The target is a HAD-like protein from Cunninghamellaceae.

Target sequence: MLDLADIKLVASDLDGTLVTGGYNEAALSERSIGVLKALEKQGVQIVLASGRPPRAMVPVLDLVDLDHPIALCCNGAIVLDHKEKNIKRSFAIEPEHVIKIVSEVKRELGDSVCFGVESGMRFRCEPGYARFRGADNMNHPYDTVASLEEFADEPVEKIVILHTSWHAATLHGHLDQHVFNDASWKDVLHNTYSNPFFIEISATGVSKGATLAQIAQDMSVPREQIIAFGDMPNDIQMLQFAGIGVAMENAEDQVKQAAVHIADTNVNHGVAQILEDMLAQKNKDRLN

Starting minibinder sequence: MSKEDEVIVLSFYPLFVLKIQGADEKAYEKAAEEKIEELRKKFPKYKSKKGLKKLKKLAKIVKKGVEAGKGDFTVLSEVQKEANS

All structures and outcomes here are computed predictions, not laboratory measurements.

The first design carries P14F+F16Y+V17K in binder helix 1. P14 only grazes target T164 and S165, F16 rests against target F132, and V17 meets both F132 and T164. Predicted affinity rises sharply, and this design becomes the baseline. The binder shifts: F14 lies against target F132, T164 and S165, K17 stays on F132, and Y16 has no lasting contact. Binder I20 and D72 lose contacts with F132, but K3 gains a salt bridge to target E252, and E6 reaches target H167 and P196. Replacing a helix-distorting proline with a broad aromatic ring plausibly helps, although the three effects cannot be separated.

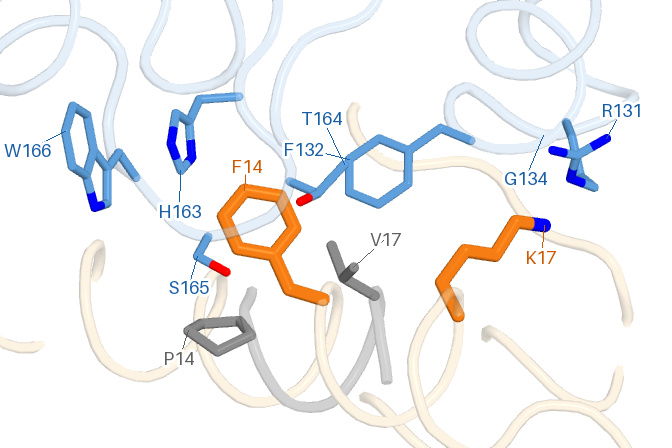
P14F+V17K near target F132, T164 and S165, with old side chains gray, new ones orange and target residues blue. Only one of the repeated predictions is pictured each time, with dashes for its possible hydrogen bonds; the text counts only contacts that most of the models share.

The next design is Y13F+F73L. Y13, in helix 1, hydrogen-bonds to the backbone of target F132, while F73, in helix 4, sits among target Y23, R133, N137, N195, F197 and F198. The pair ranks far lower than the baseline, and the model cannot place the binder reliably. Phenylalanine lacks the tyrosine hydroxyl, and leucine offers less surface to aromatic neighbors, so either loss could be responsible.

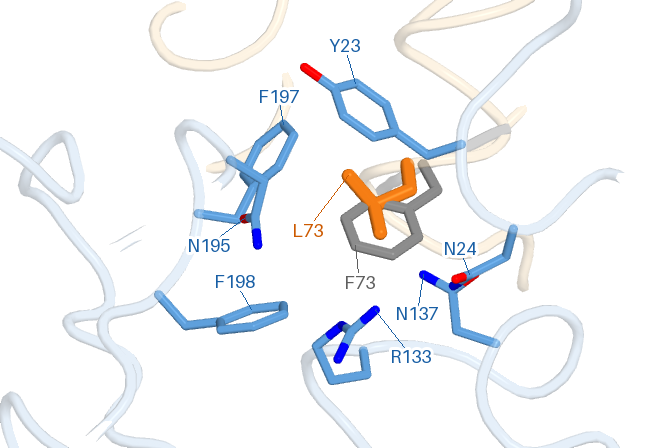
F73L among target Y23, R133, F197 and F198.

F14L+F73L combines the same helix 4 mutation with a change to the ring that touches target F132, T164 and S165. By the model, this design is much less likely to bind, and no dependable arrangement emerges. Both positions remain hydrophobic, which suggests that at least one needs the size or flat shape of a ring.

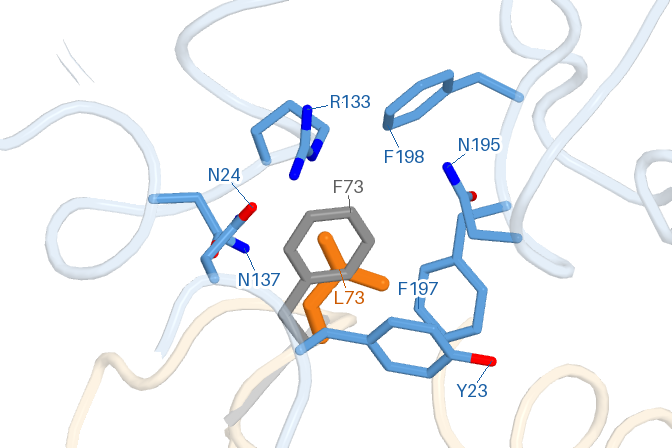
F73L beside target Y23, N137, N195 and F197.

E6K+L10K places two lysines in helix 1. E6 hydrogen-bonds to target H167 and touches P196, and L10 leans on target P196 and F197. Predicted affinity falls steeply, leaving the binder's position uncertain. One mutation reverses a charge and the other brings charge to a nonpolar patch, and either may be costly.

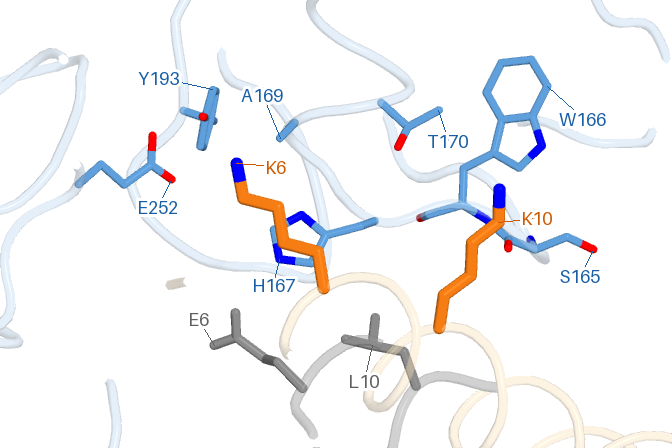
E6K+L10K, overlaid on the baseline pose, near target W166, H167 and E252.

Y13F+F14L alters neighboring binder residues: Y13, bonded to the backbone of target F132, and F14, which contacts F132, T164 and S165. The combination is computed to be strongly unfavorable. F13 now lies against target P196 and F197, L14 only brushes S165, and binder K3 and E6 lose their links to target E252, H167 and P196. The original pair may hold helix 1 in register, since keeping binder F73 is not enough to preserve the interface.

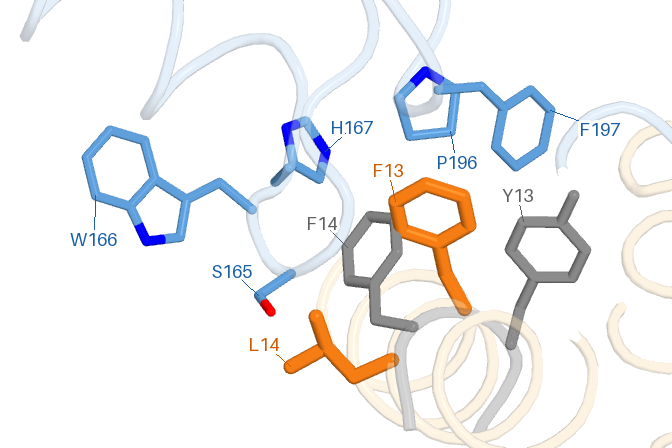
Y13F+F14L near target S165, P196 and F197, with the baseline binder overlaid on the new pose.

In K3E+F73E, glutamates replace the helix 1 lysine that pairs with target E252 and the ring nestled against target Y23, F197 and F198. This design ranks far lower, with no trustworthy binding geometry. Repulsion from E252 and the cost of burying a carboxylate among aromatic rings are both reasonable explanations.

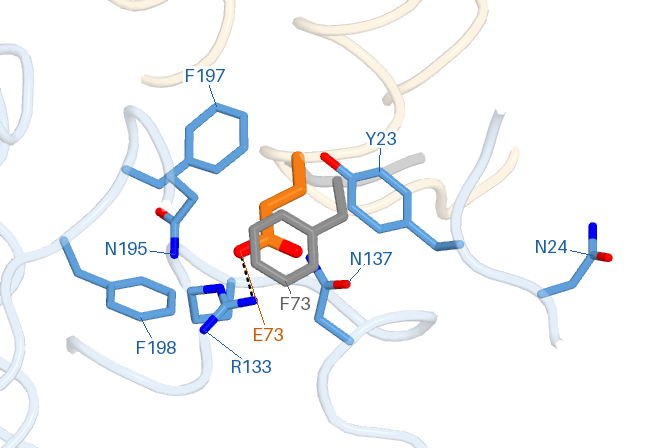
F73E among target Y23, R133, F197 and F198.

K17R+F73M changes the lysine lying on target F132, along with the ring in the pocket around target F197. Predicted affinity falls. R17 keeps the F132 contact and adds a hydrogen bond to the backbone of target R131. M73 still meets target Y23, F197 and F198, but no longer R133, N137 or N195. The slimmer methionine probably leaves the pocket partly unfilled, though arginine may share the blame.

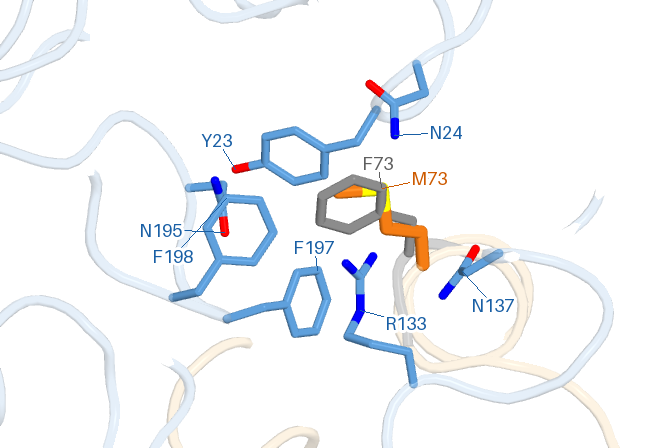
F73M with target Y23, R133, N137, N195, F197 and F198.

E6M+F73Y replaces the glutamate touching target H167 and P196, and adds a hydroxyl to the ring beside target Y23 and N195. The model finds binding much less likely and settles on no clear placement. Methionine cannot reproduce the glutamate's hydrogen bond, and the pocket may lack room or a partner for the hydroxyl.

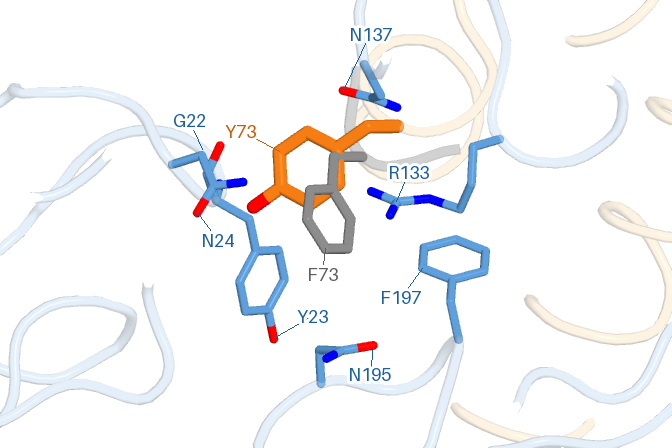
F73Y, overlaid on the baseline pose, near target Y23, N24 and N195.

G71A adds a methyl group in the loop before binder helix 4, where G71 makes a backbone hydrogen bond with target D136. This single mutation is computed to be highly unfavorable, and the complex becomes poorly defined. Glycine may permit a backbone turn or a close approach that alanine cannot match.

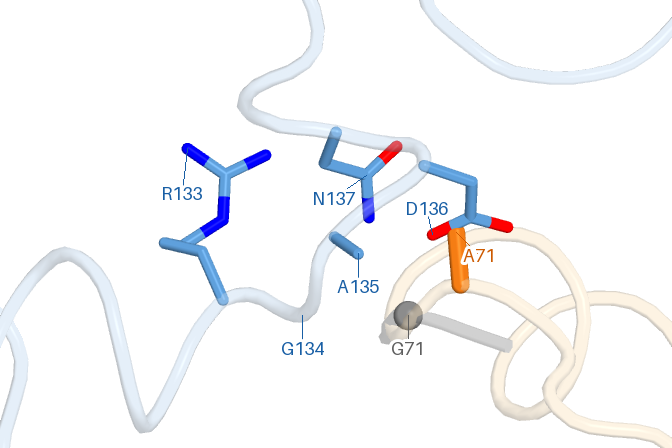
G71A, overlaid on the baseline pose, beside target G134, A135 and D136.

F14K+Y16L+D72I spans both contacting helices. F14 rests on target F132, T164 and S165, while Y16 has no regular partner. D72 forms a salt bridge and a backbone hydrogen bond with target R133, hydrogen-bonds to N137 and touches F197. Predicted affinity drops sharply, and no reliable pose is found. Losing the ring at 14 or the polar network at 72 seems a likelier cause than the change at 16.

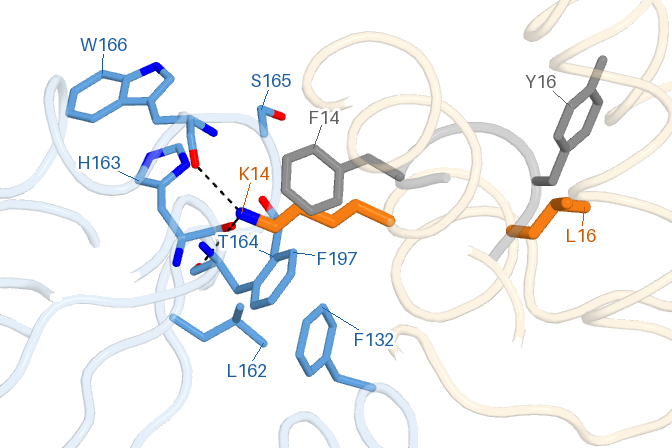
F14K+Y16L near target F132, T164 and S165.

L58I moves a side-chain branch in binder helix 3, at a position with no persistent target contact. The design ranks higher and becomes the baseline. I58 also stays off the target, although binder K3 now touches target H167. The contacts do not explain the gain well; a subtle change in the binder's own packing is possible.

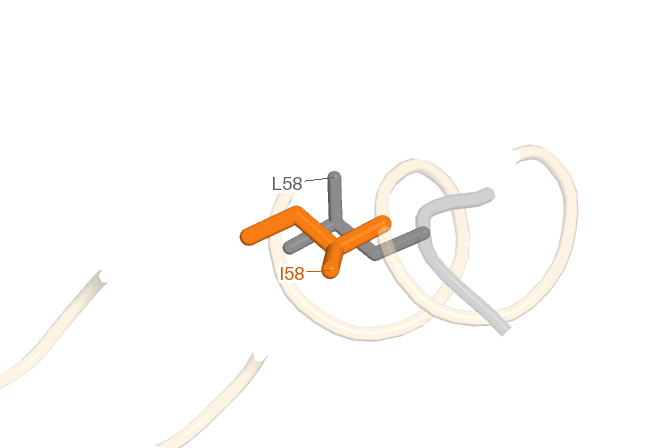
L58I, with no target residue close enough to be drawn.

I20E+L76Y changes I20 in helix 1, which lacks a consistent target partner, and L76 in helix 4, which lies against target Y23, P196 and F197. Predicted affinity rises, and both mutations are carried forward. Y76 keeps the same neighbors, E20 lightly touches target R131, and binder K17 gains a backbone hydrogen bond with R131. Tyrosine may cover this ring-rich patch more fully, and glutamate may benefit from the nearby positive charge, but neither is tested alone.

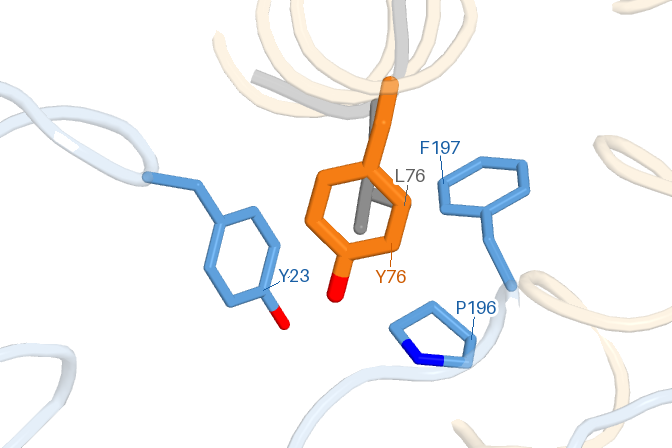
L76Y beside target Y23, P196 and F197.

L10F+L18E+Y76M follows. In helix 1, L10 contacts target H167, P196 and F197, and L18 contacts target F132; Y76 covers target Y23, P196 and F197. The result ranks lower than the baseline. F10 trades P196 for target S165 and W166, E18 remains on F132, and M76 loses Y23. The lost packing, or a charge set against a nonpolar ring, could account for the decline.

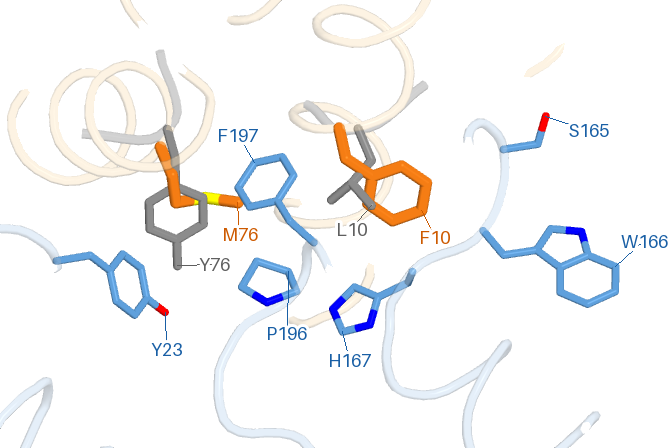
L10F+Y76M near target Y23, W166, H167, P196 and F197.

K3E+F14D puts two acids in helix 1. K3 touches target H167 and pairs with E252, while F14 sits against target F132, L162 and T164. By the model, binding is far less likely, and the binder has no well-defined position. Like charges may repel at position 3, and a short, charged aspartate seems a poor match for the largely nonpolar surface facing position 14.

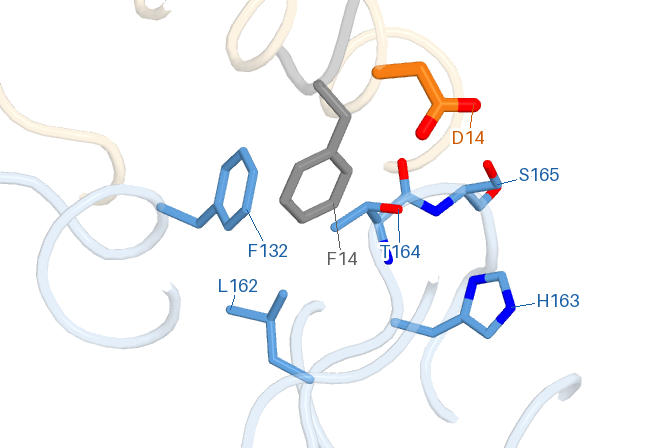
F14D, overlaid on the baseline pose, near target F132, L162 and T164.

K17A shortens the lysine that lies along target F132 and shares a backbone hydrogen bond with target R131. Predicted affinity is essentially unchanged, so the baseline keeps K17. A17 only skims R131, while binder L18 picks up a backbone hydrogen bond with it. The lysine side chain appears dispensable, perhaps because its neighbors compensate.

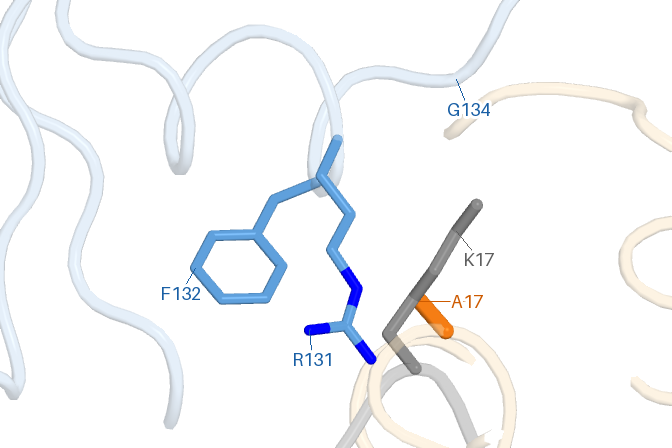
K17A beside target R131, F132 and G134.

The best design carries P14F+F16Y+V17K+I20E+L58I+L76Y. It ranks far higher than the starting binder, and its interface is predicted with confidence.

Final sequence: MSKEDEVIVLSFYFLYKLKEQGADEKAYEKAAEEKIEELRKKFPKYKSKKGLKKLKKIAKIVKKGVEAGKGDFTVYSEVQKEANS

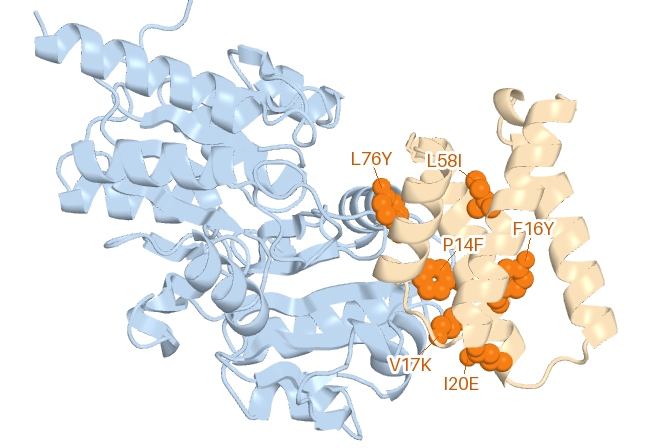
The whole final complex, with the target pale blue, the binder pale orange and side chains that differ from the start as orange spheres.

Against this target, the predictions favor aromatic packing bordered by polar contacts. On binder helix 4, they favor phenylalanine at 73, in the pocket lined by target Y23, F197 and F198. Every design with leucine, methionine, tyrosine or glutamate there ranks lower, although each also carries another mutation. Tyrosine at 76 suits the adjoining patch, and binder G71, D72 and T74 supply hydrogen bonds to target R133, N137 and D136. The case for glycine at 71 is especially direct, since alanine alone sharply lowers predicted affinity.

On binder helix 1, the predictions favor Y13 and F14 around target F132, supported by leucine at 18, with another leucine at 10 against target P196 and F197. Lysine at 3 complements target E252, and glutamate at 6 hydrogen-bonds to target H167. Position 17 tolerates a small side chain, and isoleucine is preferred to leucine at 58, away from the interface. The changes to avoid, by the model, are charges at the nonpolar contacts, charge reversals at 3 and 6, loss of the aromatic rings and added bulk at 71.